# Mutating a nanobody against a Bacillota cupin domain

The target is a cupin type-2 domain-containing protein from a Bacillota bacterium.

Target sequence: MSVKHINEMKEVVYNSNGAQAVHKKSMIGPWNGWEDYVMRFFEIEPGGYTPKHQHPWPQYMFVMEGDGLIDWGEQEEKLQFGHSIVVPDNALHQIKNVGDRPLRFICVVPPRGDL

Starting nanobody, numbered sequentially along the chain: QVQLVETGGGLVQAGGSLRLSCAASGNIVKVGEMGWYRQAPGKQRELVAAILSYGSTNYADSVQGRFTISRDNAKNAVYLQMNSLTPEDTAVYFCNAFIETYEGVYVVYEYWGQGTQVTVSS

Predicted complex (target, then binder):
């Protein structure tokens, strides 16, 4: 096991299917010894957003930087440094960057949730 | 609607090989984890092998080294190469996948195939 910088990790970019300007790096998971979870780093550019979606696994998040919103369908909540979020199974949600700097957060899911 | 269709099951002698195939079809946005489960008579369904969208694999201890899972993302297909088969591998094998569809919002569901019989004779 070793220390690796995020710049060494493969980036996936989402710009379609309901997503705009979303960058993901899957940092820790089964391939390096964490069998039950995947820790992902997300960066959403200003004006970007994830799909409005739901899925049958939970996700656990920590906001590192930027100004965002989480849209639950019937209500929205502001996101900024220090917020932790639990998205329960099948909860409708969308993450939006509503600031002028990148929105950065860590997101943990079961391996089946790292699409 | 989304369907998973298995092929490749059948009867084989001990020590032989089979290759199972499963393809997802329908209105698919993205296919996530795919895998194979099996259920022998009188037993609970158990994981055989799973493969994530980015290629990582997981195998049951009982098949490690004998079975190989692979996928073809262009065809939305998953394969199970089964070598060195024993009568203990006799079971109905089920294809499984998590598949995202669009239904006014993006939704991921777990889907199962109908199963294909694998019988290993001594």
């Amino acid at each position: 096991m070793s220390v690796k910088h995020i710049n060494e990790m493969k980036e996936v970019v989402y710009n379609s299917n309901g997503a705009q300007a979303v960058h993901k790096k899957s940092m820790i998971g089964p391939w390096n010894g964490w069998e039950d979870y995947v820790m992902r780093f997300f960066e959403i550019e200003p004006g970007g957003y994830t799909p409005k979606h739901q899925h049958p696994w939970p996700q656990y998040m920590f906001v590192m930087e930027g100004d965002g919103l989480i849209d639950w369908g019937e209500q929205e909540e502001k996101l900024q440094f220090g917020h932790s979020i639990v998205v329960p199974d099948n909860a409708l949600h969308q993450i939006k960057n509503v600031g002028d700097r990148p929105l950065r957060f860590i997101c943990v899911v079961p391996p089946r949730g790292d699409l | 609607q989304v369907q998973l269709v298995e092929t490749g099951g059948g009867l084989v002698q001990a020590g032989g090989s089979l290759r199972l195939s499963c393809a997802a079809s329908g209105n698919i946005v993205k296919v996530g984890e795919m895998g194979w489960y099996r259920q022998a008579p009188g037993k609970q369904r158990e994981l055989v092998a799973a493969i994530l969208s980015y290629g990582s694999t997981n195998y049951a201890d009982s098949v490690q080294g004998r079975f190989t899972i692979s996928r073809d993302n262009a065809k939305n297909a998953v394969y199970l190469q089964m070598n060195s088969l024993t009568p203990e591998d006799t079971a109905v094998y089920f294809c499984n996948a998590f598949i995202e569809t669009y239904e006014g919002v993006y939704v991921v569901y777990e889907y199962w195939g109908q199963g294909t019989q694998v019988t290993v004779s001594s």

Nothing here rests on binding measurements: every structure and outcome is a prediction.

1. Q: What does V29->L do in the nanobody's CDR1? A: It underperforms the starting design in silico. V29 rests against target N17, while the leucine variant has no reliable bound model. The site may lack room for a longer side chain.

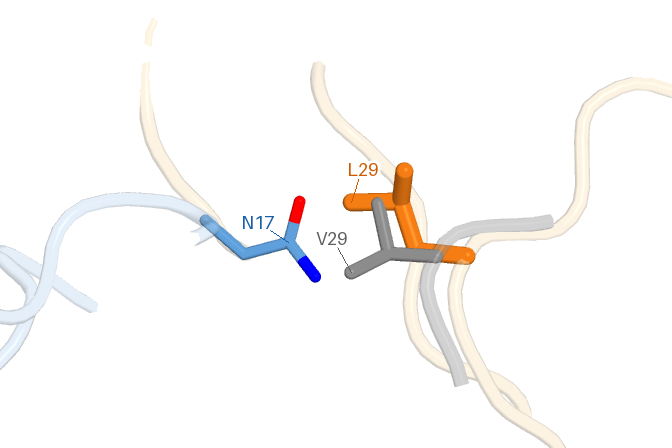
V29->L beside target N17, with the old side chain gray, the new one orange and target residues blue. Throughout, dashed lines are the polar contacts of just the one model drawn; the discussion ignores those that don't recur across predictions.

2. Q: How does V105->G in CDR3 fare? A: This variant comes out behind in the prediction. Valine touches target L92, and with glycine the complex becomes uncertain. Removing the side chain probably costs a hydrophobic contact and loosens the loop.

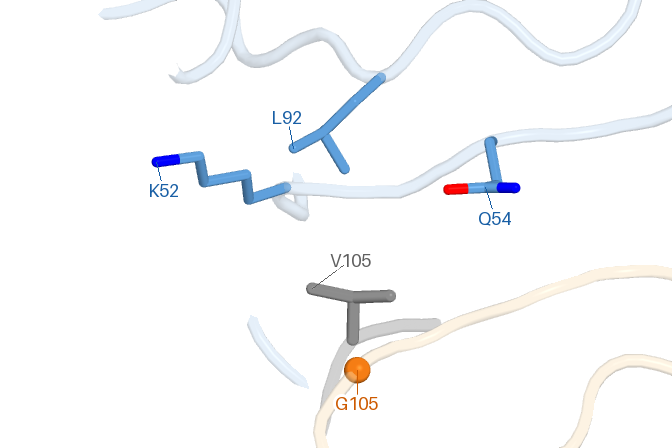
V105->G with target K52, Q54 and L92.

3. Q: What about E100->T, also in CDR3? A: The prediction is roughly level. Glutamate only grazes target H53, and threonine finds no lasting partner, so little seems to be at stake. Elsewhere, binder V105 picks up target K52 while binder K30 stops packing against target L115.

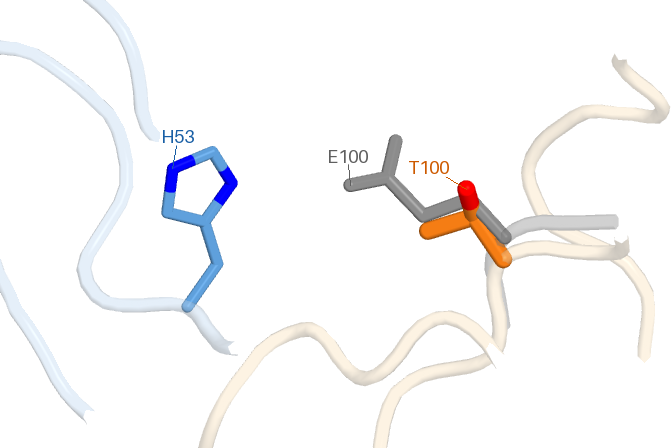
E100->T near target H53.

4. Q: What happens with Y106->I in CDR3? A: It underperforms in silico. Y106 hydrogen-bonds to the backbone of target N17 and G18, nestles against those residues plus P51 and H53, and pairs its own backbone with target K52 and Q54. With isoleucine, no convincing complex emerges. It is hydrophobic, but lacks the flat ring and hydroxyl this site appears to use.

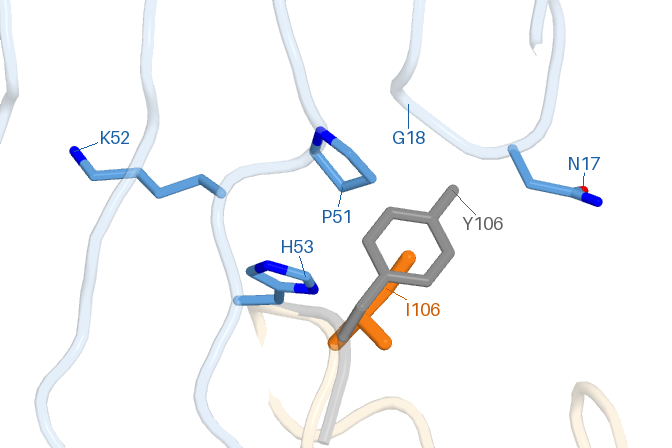
Y106->I among target N17, G18, P51, K52 and H53.

5. Q: And F98->A, near the start of CDR3? A: The prediction puts it behind. The phenyl ring lies against target P56 and R112, and the alanine variant cannot be placed confidently. A methyl group likely leaves that space unfilled.

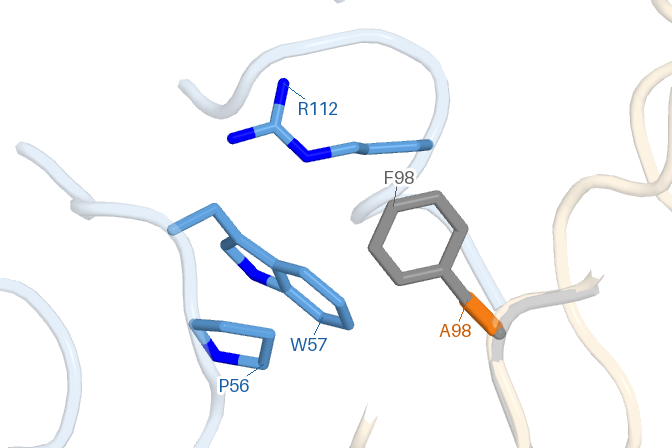
F98->A with target P56, W57 and R112.

6. Q: What is the effect of G32->D in CDR1? A: Aspartate underperforms glycine in silico. G32 just brushes target L115, and the variant yields no dependable model. A charged side chain may crowd this spot, or the loop may need glycine's backbone freedom.

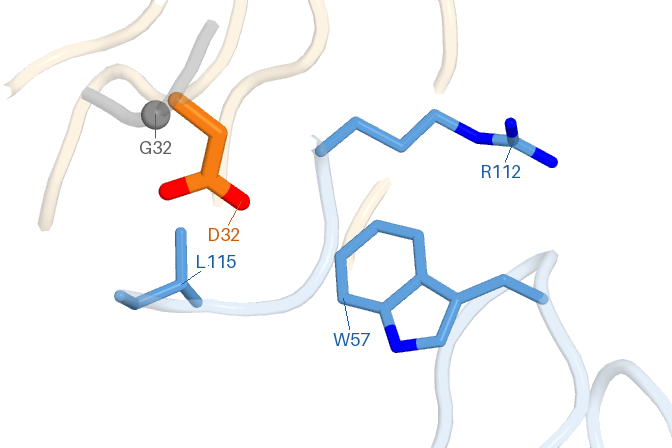
G32->D near target W57, R112 and L115.

7. Q: How does Y106->D compare with the starting design? A: It comes out far behind in the prediction. Tyrosine's network from target N17 to Q54 gives way to an uncertain complex. Like isoleucine, aspartate lacks the ring and its reach, and it probably pays extra for bringing charge into a closely packed site.

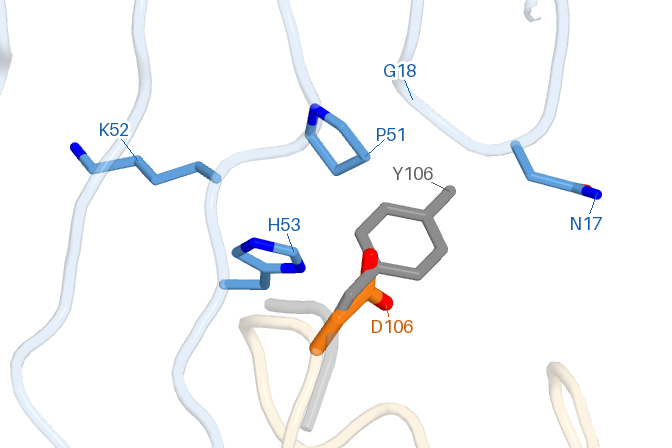
Y106->D among target N17, G18, P51, K52 and H53.

8. Q: What does V105->Y do? A: The two designs are about even in silico. Tyrosine keeps valine's contact with target L92 and also reaches target Q54, to no clear benefit. Taken with the glycine result, this suggests the position needs some bulk but is flexible about shape.

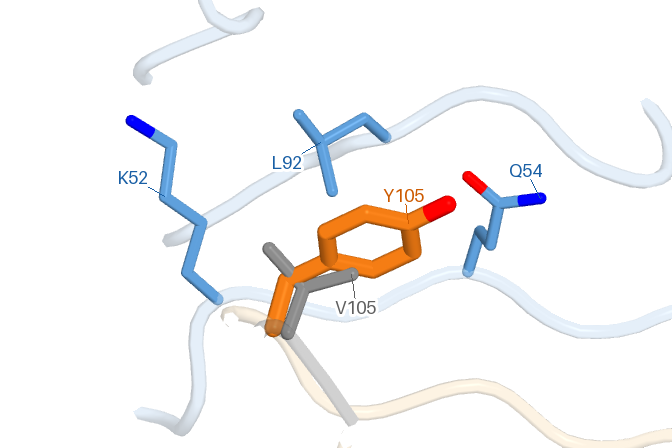
V105->Y with target K52, Q54 and L92.

9. Q: How does E100->N fare? A: The prediction hardly moves. Glutamate's faint touch on target H53 disappears, as does the packing of binder K30 on target L115 and of binder Y54 on target D114. These contacts seem dispensable here.

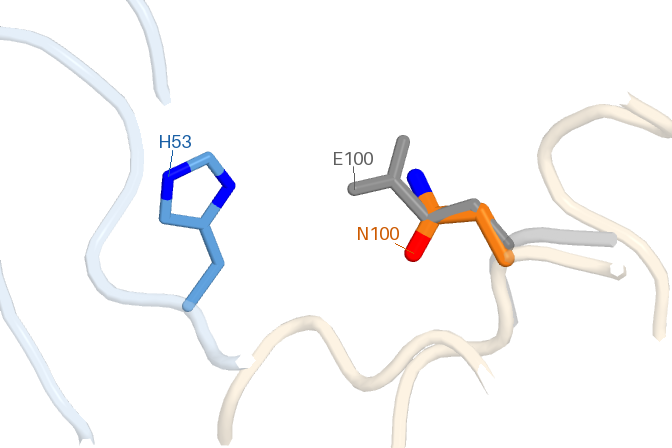
E100->N near target H53.

10. Q: And E100->S? A: It ties, more or less, in silico. Serine makes no stable contact where glutamate skimmed target H53. Binder V105 gains target K52, while binder K30 and Y106 lose their packing on target L115 and P51, respectively. Position 100 appears to accept small polar residues.

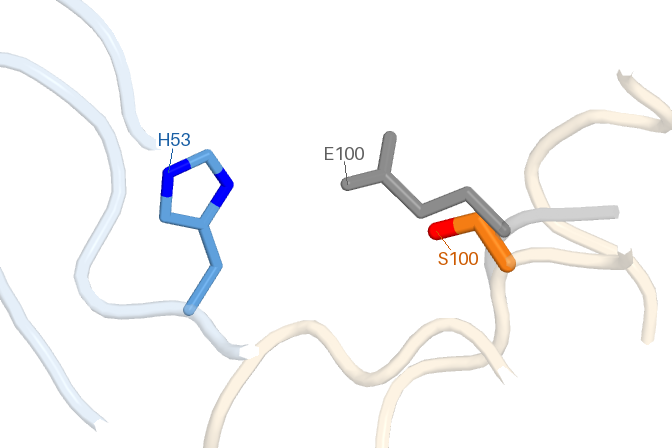
E100->S near target H53.

11. Q: What follows from V107->D in CDR3? A: It underperforms by a wide margin in silico. V107 leans on target Q54 and sits between binder Y106 and V108, both of which pair with the target's backbone. The aspartate variant has no trustworthy bound model. Valine favors extended backbones and aspartate much less so, which may upset that pairing.

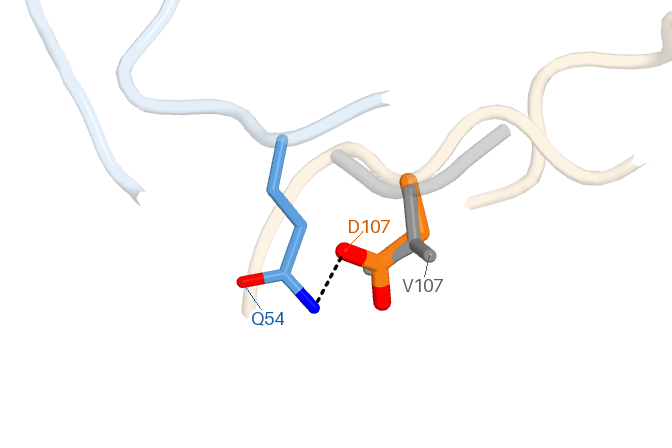
V107->D beside target Q54.

12. Q: What about T101->I in CDR3? A: It comes out ahead in the prediction, and this variant becomes the working design. Neither residue holds a contact with the target, though binder V105 now packs against target K52. That contact also appeared with E100->T and E100->S without a gain, so the contacts do not explain the result. Isoleucine may help shape the loop.

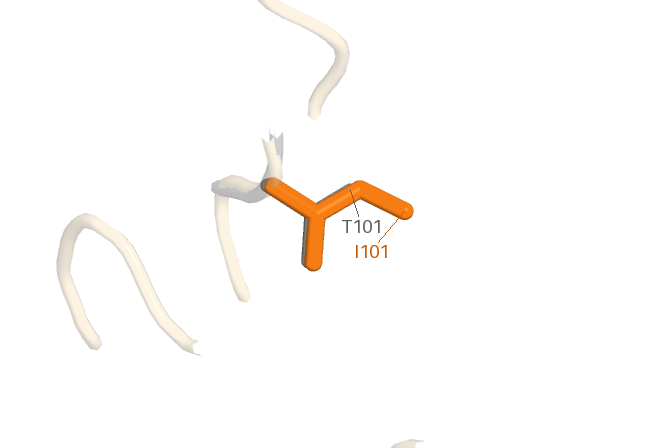
T101->I, with no target residue close enough to draw.

13. Q: What does Y54->R do in CDR2? A: It runs level with the working design in silico. Tyrosine packs against target D114, whereas arginine forms a salt bridge with it. The charge pair may simply offset the lost ring packing, and Y54 stays.

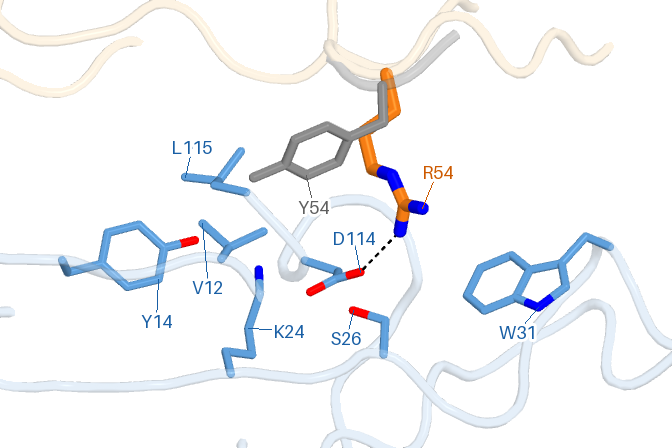
Y54->R with target V12, Y14, K24, S26, W31, D114 and L115.

14. Q: How does the neighboring mutation S53->K fare? A: It outperforms the working design in silico and is carried forward. Serine lightly touches target D114 and L115, lysine only L115, and binder K30 loses its hydrogen bond to the L115 backbone. These changes do not account for the gain. The added positive charge may suit the acidic end of the target chain, although no salt bridge appears.

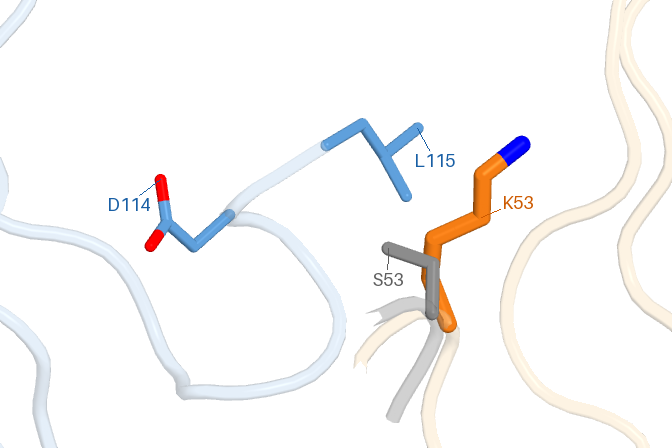
S53->K near target D114 and L115.

15. Q: What happens with E100->L? A: The prediction places it far behind the working design. Leucine lacks glutamate's slight contact with target H53. Binder V105 loses target K52, while binder F98 gains packing on target R112, modest shifts for so large a drop. Since threonine, asparagine and serine are tolerated in the starting design, the trouble may be leucine's hydrophobic bulk.

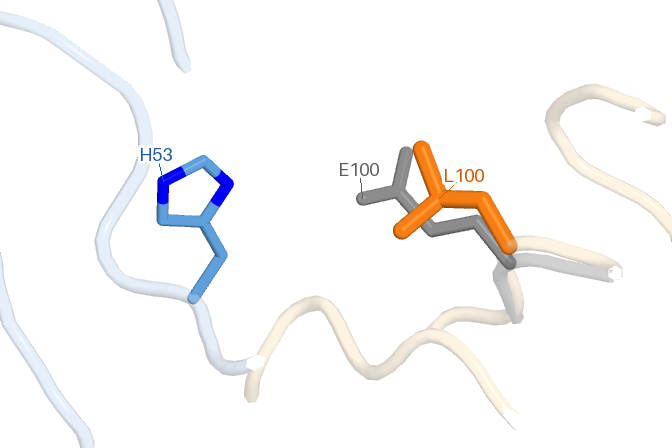
E100->L near target H53.

16. Q: What do K30->I in CDR1 and S56->T in CDR2 do together? A: The pair comes out ahead in the prediction, and both join the working design. Isoleucine packs against target L115 as lysine does, plausibly a better match for a leucine. T56 grazes target P30, where serine has no stable contact. Binder Y54 also regains packing on target D114, and binder E100 hydrogen-bonds to target H53. Neither mutation is tested alone, so the credit cannot be divided.

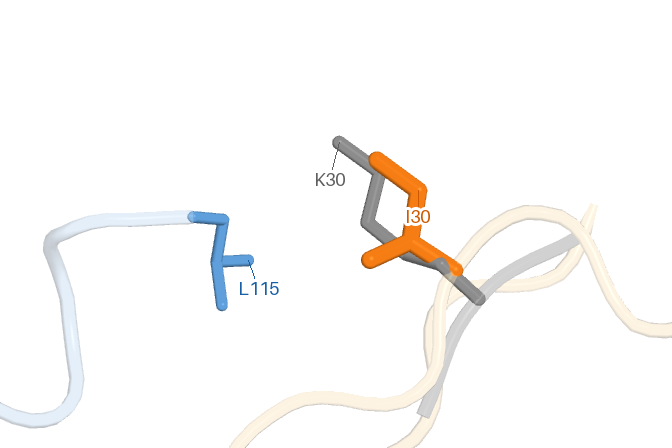
K30->I beside target L115.

The best design overall carries K30->I, S53->K, S56->T and T101->I. It far outperforms the start in silico, with a confidently modelled interface.

Final sequence: QVQLVETGGGLVQAGGSLRLSCAASGNIVIVGEMGWYRQAPGKQRELVAAILKYGTTNYADSVQGRFTISRDNAKNAVYLQMNSLTPEDTAVYFCNAFIEIYEGVYVVYEYWGQGTQVTVSS

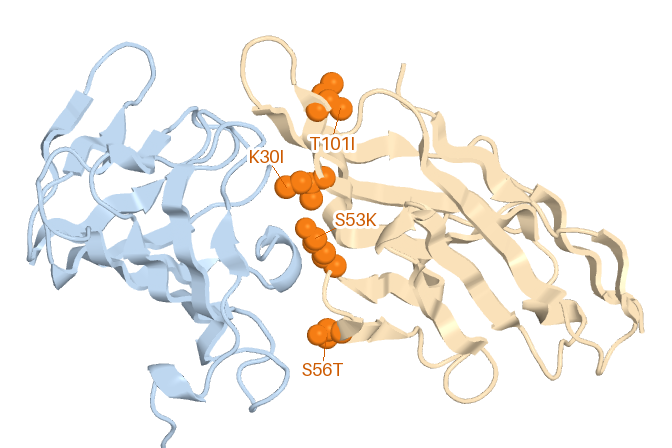
The whole final complex, with the target pale blue, the binder pale orange and side chains that differ from the start as orange spheres.

So what does this target want from a binder? The predictions favor a CDR3 that pairs its backbone with target K52 and Q54, through binder Y106 and V108. They favor tyrosine at binder 106 to reach target N17 and G18, valine at 107 against target Q54, and a large ring at 98 against target P56. Binder V108, never varied, covers target H55, P56 and W57. Binder 105 does equally well with valine or tyrosine against target L92, 100 is best kept polar, and 101 prefers isoleucine to threonine.

Around target D114 and L115, the predictions favor lysine at binder 53, tyrosine or arginine at 54, and isoleucine at 30 when accompanied by threonine at 56. They argue against aspartate at binder 32, 106 or 107, leucine at 29 or 100, isoleucine at 106, and stripping back the side chain at 98 or 105.